# Designing a nanobody against UPF0235 protein DRG63_11720

The target, bacterial UPF0235 protein DRG63_11720, has this sequence: MGEGKHREAKIRVKVIPGASKNQIVGLEDGLVRIKIAAPPVKGKANKTLRDYLAKRLRVKKGDIEITSGEHSRVKTVSITGMDEEEVIQVMLRAISAQNKSIS

The starting binder is a 125-residue nanobody: QVQLVESGGGLVQTGGSLRLSCAASGRTFGLKLFGWFRQAPGKEREFVSSIRSSDGSTFYANSVKGRFTISRDNAKNTVYLQMNSLKAEDTAVYYCAAVYSDNDDVRSRGQYYYWGQGTQVTVSS

A model of the two together, with the target as the first chain:
Amino acid sequence: MGEGKHREAKIRVKVIPGASKNQIVGLEDGLVRIKIAAPPVKGKANKTLRDYLAKRLRVKKGDIEITSGEHSRVKTVSITGMDEEEVIQVMLRAISAQNKSIS
Amino acid sequence: QVQLVESGGGLVQTGGSLRLSCAASGRTFGLKLFGWFRQAPGKEREFVSSIRSSDGSTFYANSVKGRFTISRDNAKNTVYLQMNSLKAEDTAVYYCAAVYSDNDDVRSRGQYYYWGQGTQVTVSS
């Protein structure tokens, strides 16, 4: 919601395309592992990733930018308006919520 | 912006002891969960031990219970792993890991975002 004067988070994500639903599946080695419900056509997976992250983080789509790795499964993503701690906490809450709903 | 640096690894004889340290720097104030993992050649990174900042609760893999002790020095932002009665199967690269949030699955490497580069522990006969 609000913007911090210096707040920008950069995270690295590993994208797993072709999934049945969008899902944050884990963290490790400085990577957020995310399943994306889009065909393995790079433009579609990238758009779905940005849309999913914007919704999950409650920021505008324009606040999400893939700054490197556009054609790679491992990407660097910049988020304006949040710091890294906030982003990681959201990722962990998403993992916990999904595990409970998949019982 | 968290950096974790492991130290204290080395070569030790079976039955010996080592103490690993993990110094945390950067934005460490909010770190809630610290863990030790290890990886032997050709194997996946496996859980060794973890400690919660909130209440000091500790957790151990069955293979190290009674031999390894995790502890934390809040003043130094450092987590330790005391390893006693070392065995050949303890040979591995040991990694420190941390994250800003508590969770119930302290044993899963997928719950830890920040990782050190590792320190080698080699146990010889």

The target's site combines a stretch of strand and loop, from V25 to V32, with a helix carrying E84, E85, I88, Q89, L92 and I95. Hydrophobic side chains such as L27 and I88 lie among acidic ones, including E28, D29 and D83.

The binder engages mainly through its CDR3 loop, where Y113 rests against target L27, G30, L31, V32 and I88. Binder R27 in CDR1, R45 in the framework and R109 in CDR3 form salt bridges with target D83, D29 and E28, respectively. Positions are numbered sequentially along each chain, without an antibody numbering scheme.

All structures here, and all gains, losses and ties, come from computation rather than measurement. Each mutant is made from the current lead, the best design so far, and compared with it.

## The acidic rim and the target's loop

The first mutant combines two CDR3 replacements, R to H at position 109 and Y to M at position 114, and is predicted to bind much more weakly. R109 pairs with target E28, and Y114 hydrogen-bonds to target E84. Mostly uncharged histidine and nonpolar methionine are poor substitutes in those roles, but the mutant has no reliable pose, and either could be responsible.

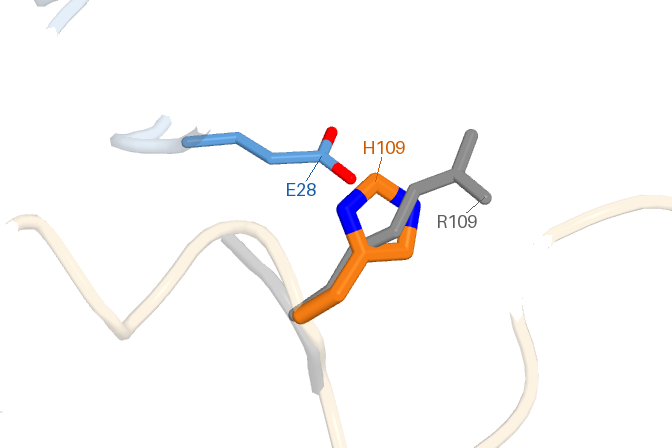
R to H at binder position 109 near target E28, overlaid on the earlier pose, with the old side chain gray, the new one orange and target residues blue. Here and below, any dashes link polar atoms that lie close in one sampled model; the text counts only contacts that most of the models share.

Replacing S with K at position 101 and Y with H at position 113 is predicted to diminish binding sharply. S101 lies against target Q89, while Y113 spans the hydrophobic patch and hydrogen-bonds to the backbone of target G30. A smaller, more polar ring may fill that space badly, though the uncertain pose leaves lysine's share unknown.

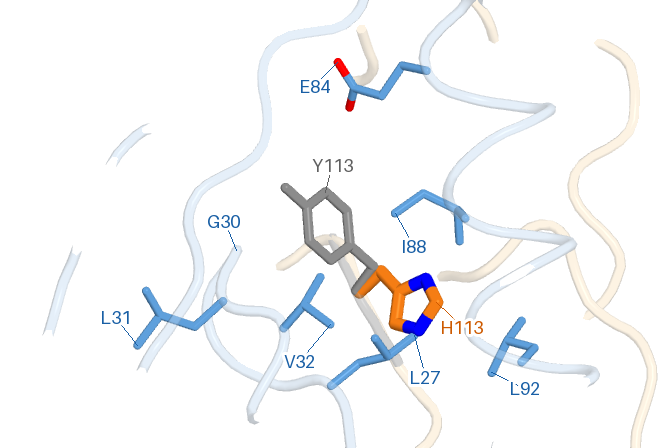
Y to H at binder position 113, overlaid on the earlier pose near target L27, G30, V32 and I88.

With R to P at position 27, in CDR1, predicted binding is weaker. Proline cannot reproduce the salt bridge to target D83, and it also restricts the backbone, which may distort the loop. No dependable pose emerges to separate these effects.

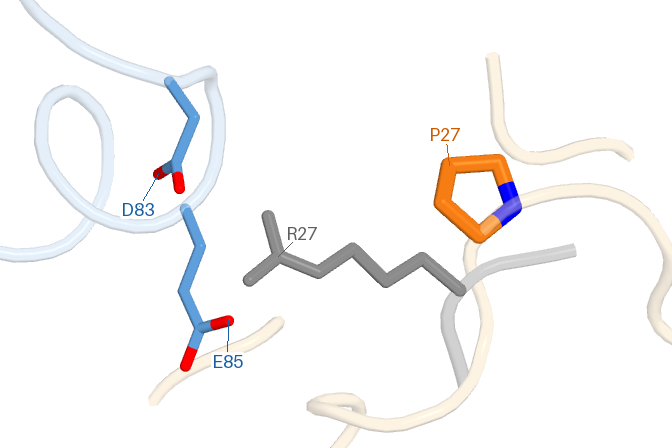
R to P at binder position 27, with target D83 and E85.

The mutant with Y to V at position 100 and G to N at position 110 is predicted to bind more tightly. V100 keeps tyrosine's contact with target E85 and adds I88, a natural partner for a nonpolar side chain. N110 retains the backbone hydrogen bond to target L27 and now also meets G26. Either gain could matter, and both replacements enter the current lead.

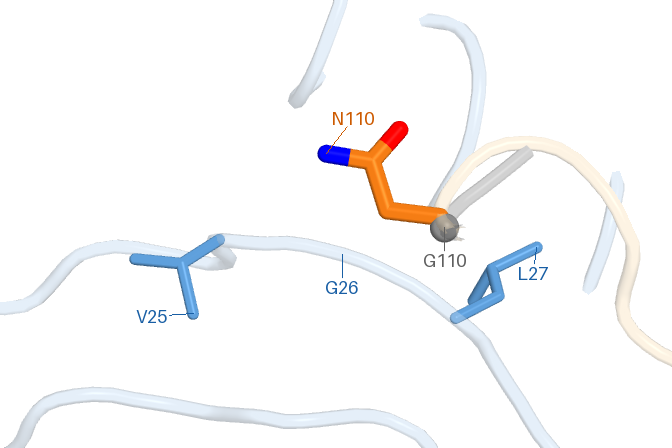
G to N at binder position 110, with target V25, G26 and L27.

Changing R to Y at position 109 gives what is expected to be a weaker binder. Tyrosine only grazes target L27 and E28, where arginine packs closely and forms a salt bridge. Binder K32 gains a bridge to target E85, while Y113 loses target V32. The new charge pair apparently does not make up for these losses.

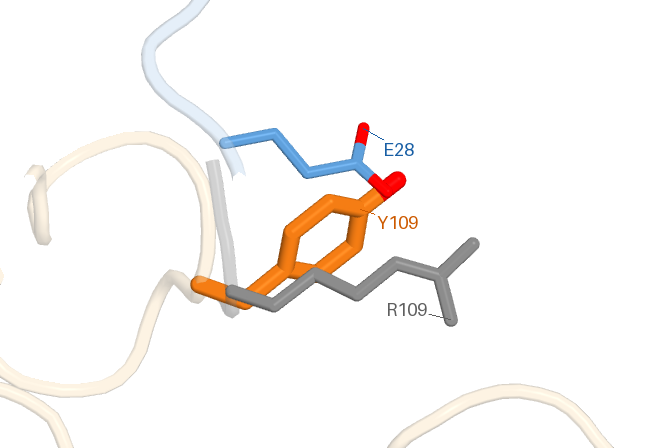
R to Y at binder position 109, with target E28.

## CDR3 along the hydrophobic face

Together, V to G at position 99 and N to T at position 103 are predicted to diminish binding greatly. V99 only brushes target I88 and L92, and N103 brushes L92, so little direct contact is at stake. Glycine might loosen the base of CDR3, but the pose is unresolved and neither replacement is isolated.

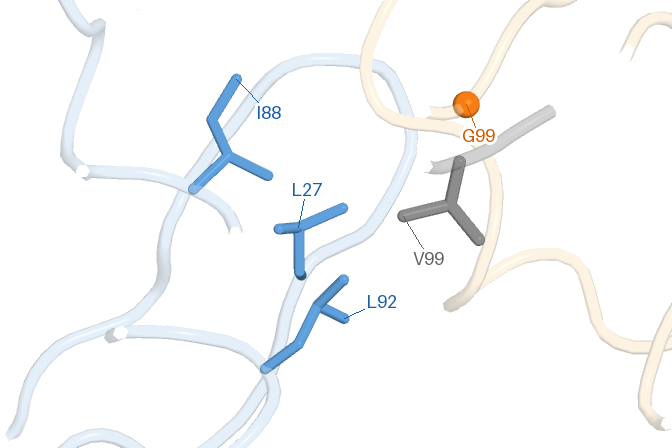
V to G at binder position 99, with target L27, I88 and L92.

A mutant carrying V to M at position 99 and Q to V at position 111 is predicted to bind more weakly. The longer M99 reaches target L27, I88 and L92, and V111 settles against L92, where glutamine makes only light contact. However, binder V100 loses target I88. Added hydrophobic bulk may be displacing useful packing nearby.

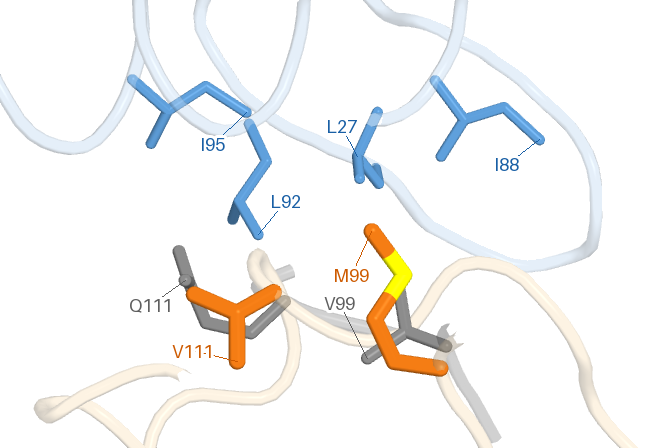
V to M at binder position 99 and Q to V at position 111, with target L27, I88, L92 and I95.

For Y to A at position 112, predicted binding is far weaker. Y112 has only glancing contact with target L27 and E28, which hardly explains why the alanine mutant lacks a convincing pose. The ring may instead support the shape of CDR3.

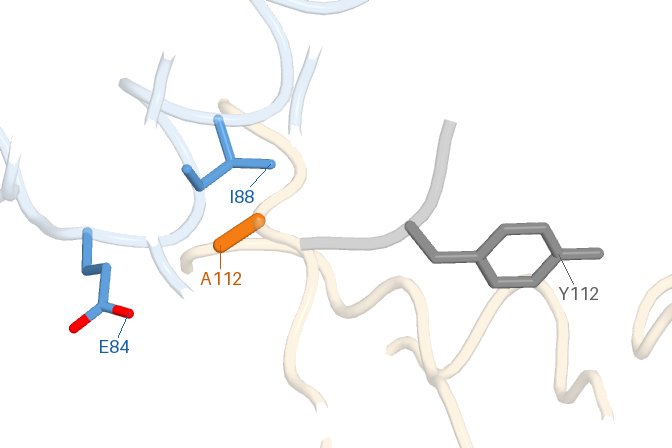
Y to A at binder position 112, overlaid on the earlier pose near target E84 and I88.

Replacing N with E at position 103 is predicted to diminish binding. Glutamate makes fuller contact with target L92 than asparagine does, while binder Y113 loses target V32. A carboxylate beside leucine gives up water without gaining a charged partner, which may be the cost.

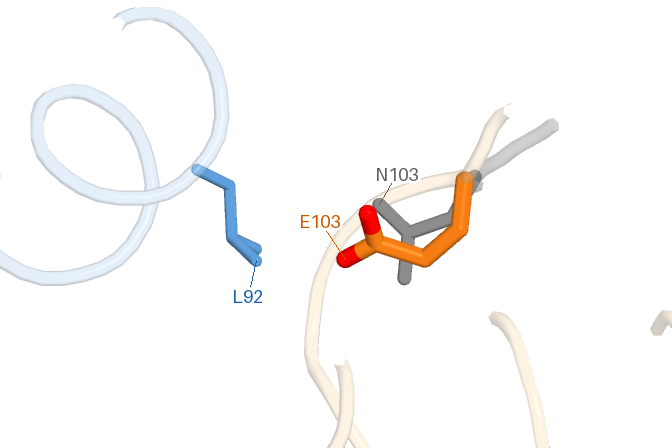
N to E at binder position 103, with target L92.

## CDR1 and the center of the interface

With R to H at position 27, predicted binding is essentially unchanged, and the current lead keeps arginine. In this lead R27 has no persistent target contact, and histidine merely skims target E85. The charge seems dispensable here, suggesting that proline's earlier penalty may involve the backbone.

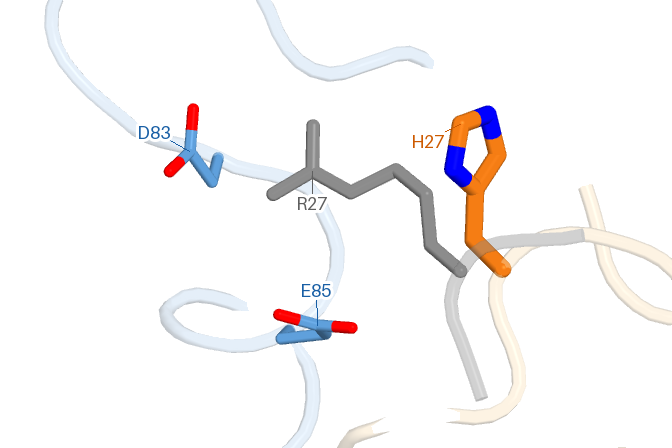
R to H at binder position 27, with target D83 and E85.

The mutant with Y to F at position 113 is expected to be a much weaker binder. Phenylalanine keeps the ring that covers target L27 and I88 but lacks the hydroxyl, the likely donor in a hydrogen bond to the backbone of target G30. No trustworthy pose remains, which suggests that this position needs the polar tip as well as the ring.

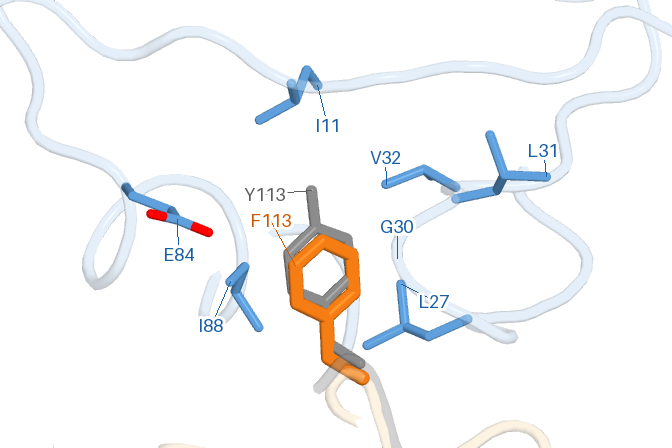
Y to F at binder position 113, with target residues including L27, G30, V32 and I88.

Changing N to I at position 103 is predicted to boost binding, and isoleucine joins the current lead. The contacts do not explain why. Asparagine's faint touch on target L92 gives way to no lasting contact, while binder N110 loses target G26 and Y113 loses V32. Since that last loss also accompanies glutamate at 103, it is unlikely to decide either result.

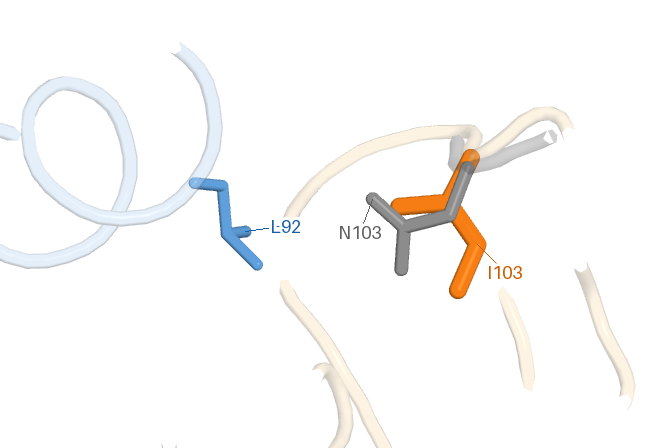
N to I at binder position 103, with target L92.

With Y to K at position 112, the nanobody is predicted to bind far more weakly. Y112 sits at the fringe of target L27, E28 and D29, so a positive charge might seem suitable. Yet the mutant finds no well-defined pose, consistent with a structural role that flexible lysine cannot fill.

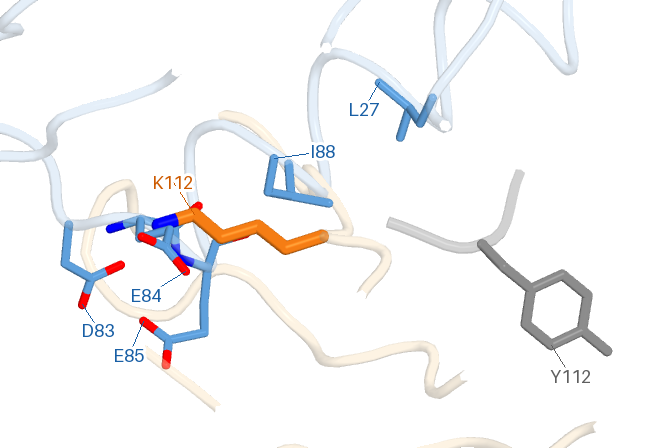
Y to K at binder position 112, overlaid on the earlier pose near target L27, D83, E84, E85 and I88.

Replacing Y with S at position 112 is predicted to diminish binding severely. The binder adopts a different pose, in which serine keeps none of tyrosine's light contacts with the target's loop. A hydroxyl without the ring appears insufficient.

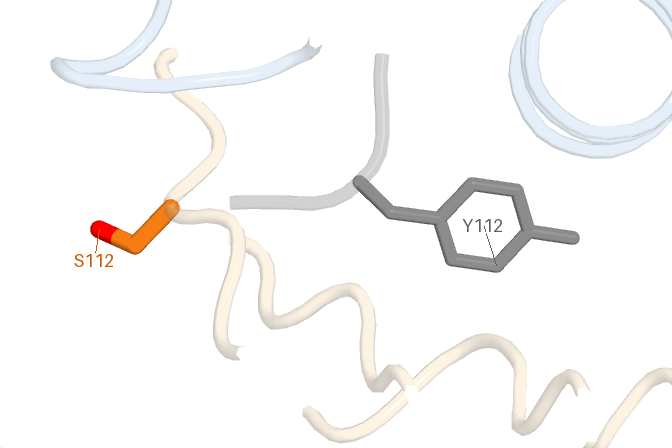
Y to S at binder position 112, with the old binder overlaid on the new pose and no target residue close enough to draw.

## The helix and its flanking contacts

Pairing S to I at position 101 with R to K at position 109 yields weaker predicted binding. I101 presses against target Q89 and L92, which serine only approaches, K109 preserves the salt bridge to target E28, and binder Y114 gains target I88. These favorable-looking contacts leave the decline unexplained, and neither replacement can be singled out.

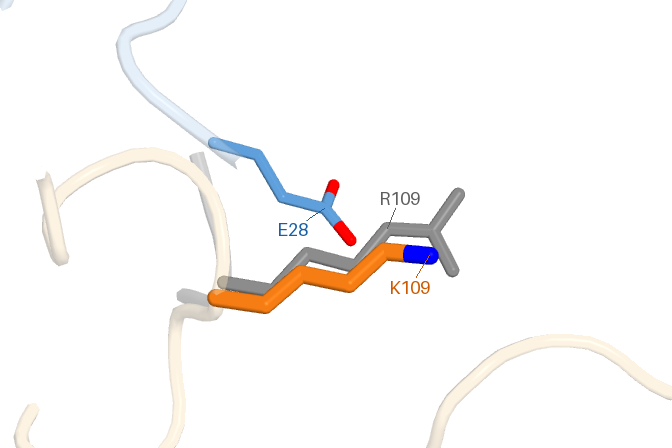
R to K at binder position 109, with target E28.

The mutant with G to S at position 30, in CDR1, is expected to be a stronger binder. Glycine has no regular contact with the target, whereas serine rests against target E85. A small polar side chain suits this acidic surface and may also steady the loop. S30 is carried into the current lead.

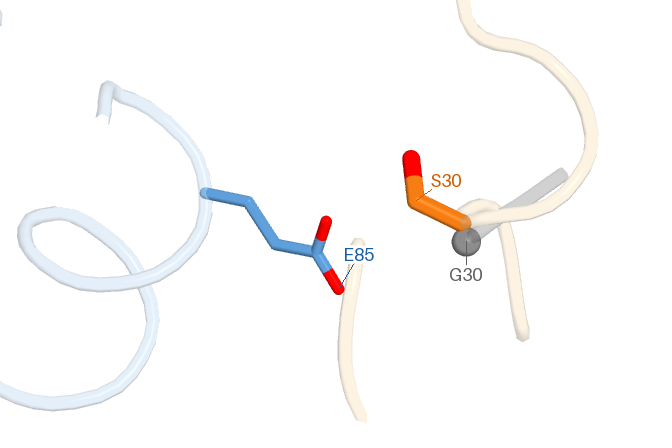
G to S at binder position 30, with target E85.

For Q to E at position 111, predicted binding is much weaker. In the current lead, glutamine lies against target L92 and I95, and glutamate keeps both contacts. With shape nearly unchanged, the probable cause is a negative charge held against a hydrophobic surface.

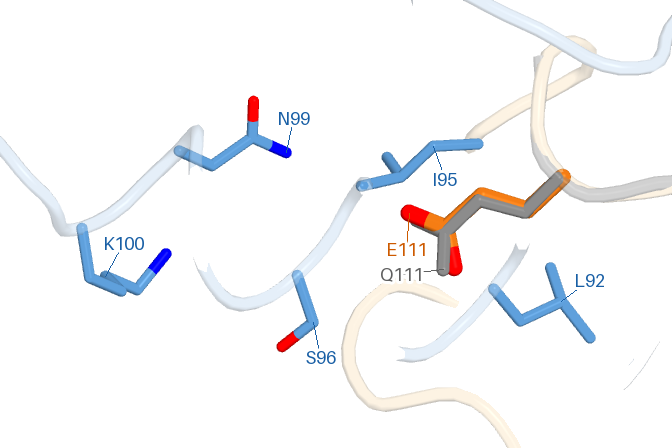
Q to E at binder position 111, with target L92, I95, S96, N99 and K100.

Y to S at position 112, now made in the lead containing S30, is again predicted to diminish binding greatly. Tyrosine still only skirts target L27, E28 and D29, and this time the serine mutant has no credible pose. The added CDR1 contact does not appear to compensate for the missing ring.

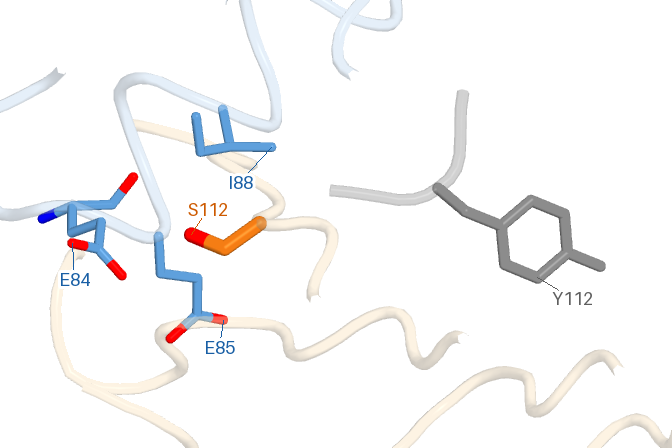
Y to S at binder position 112, overlaid on the earlier pose near target E84, E85 and I88.

A mutant combining D to I at position 104 with Y to H at position 113 is predicted to bind much more weakly. Position 104 trades a marginal contact with target K100 for one with L92. H113 still meets target G30 and I88 but loses L27 and the backbone hydrogen bond to G30. Binder R27 and R45 lose salt bridges to target D83 and E28, and Q111 loses target L92. Histidine is the likelier cause, given phenylalanine's result, though it is not tested alone.

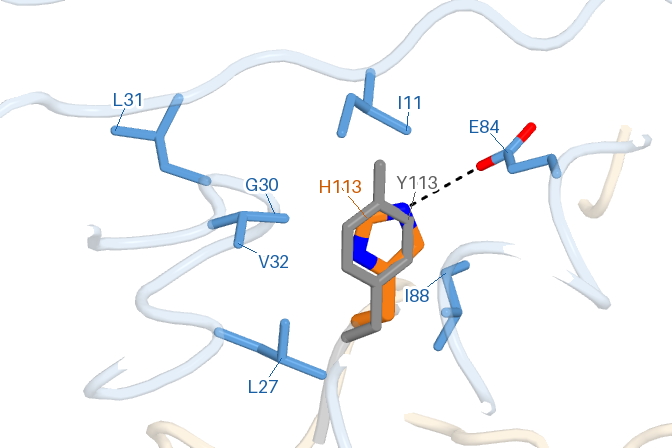
Y to H at binder position 113, with target residues including L27, G30, V32 and I88.

## The whole interface

The best design overall has this sequence: QVQLVESGGGLVQTGGSLRLSCAASGRTFSLKLFGWFRQAPGKEREFVSSIRSSDGSTFYANSVKGRFTISRDNAKNTVYLQMNSLKAEDTAVYYCAAVVSDIDDVRSRNQYYYWGQGTQVTVSS

It carries G to S at position 30, Y to V at position 100, N to I at position 103 and G to N at position 110. It is predicted to bind much more tightly than the starting nanobody, with a confidently modelled interface.

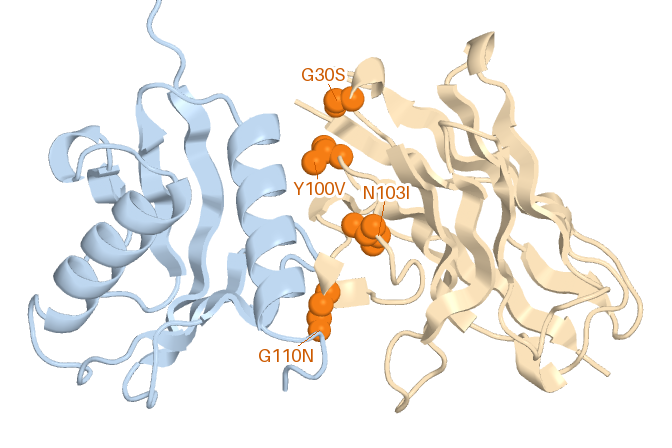
The final complex, with the target pale blue, the binder pale orange and side chains that differ from the start as orange spheres.

The predictions favor a binder that covers the target's hydrophobic face with well-fitted, uncharged side chains. Tyrosine at 113 lies across target L27, G30 and I88, valines at 99 and 100 meet L92 and I88, respectively, and glutamine at 111 covers L92 and I95. Backbone hydrogen bonds from binder positions 100, 110 and 113 attach CDR3 to target Q89, L27 and G30. Tyrosine at 112 and isoleucine at 103 are also favored, though direct contacts do not explain their value.

Around the acidic rim, the predictions favor positive or polar partners. Binder R109 pairs with target E28, R45 with E28 and D29, Y114 with E84, and S30 with E85, while W115 lies against E28 and D29. Binder R27 bridges to target D83 and E85, although histidine does about as well in an earlier lead.

The predictions disfavor negative charge beside target L92 and I95, proline at binder position 27, tyrosine at 109, and every tested departure from tyrosine at 112 or 113. Extra hydrophobic contact alone is no guarantee of tighter predicted binding.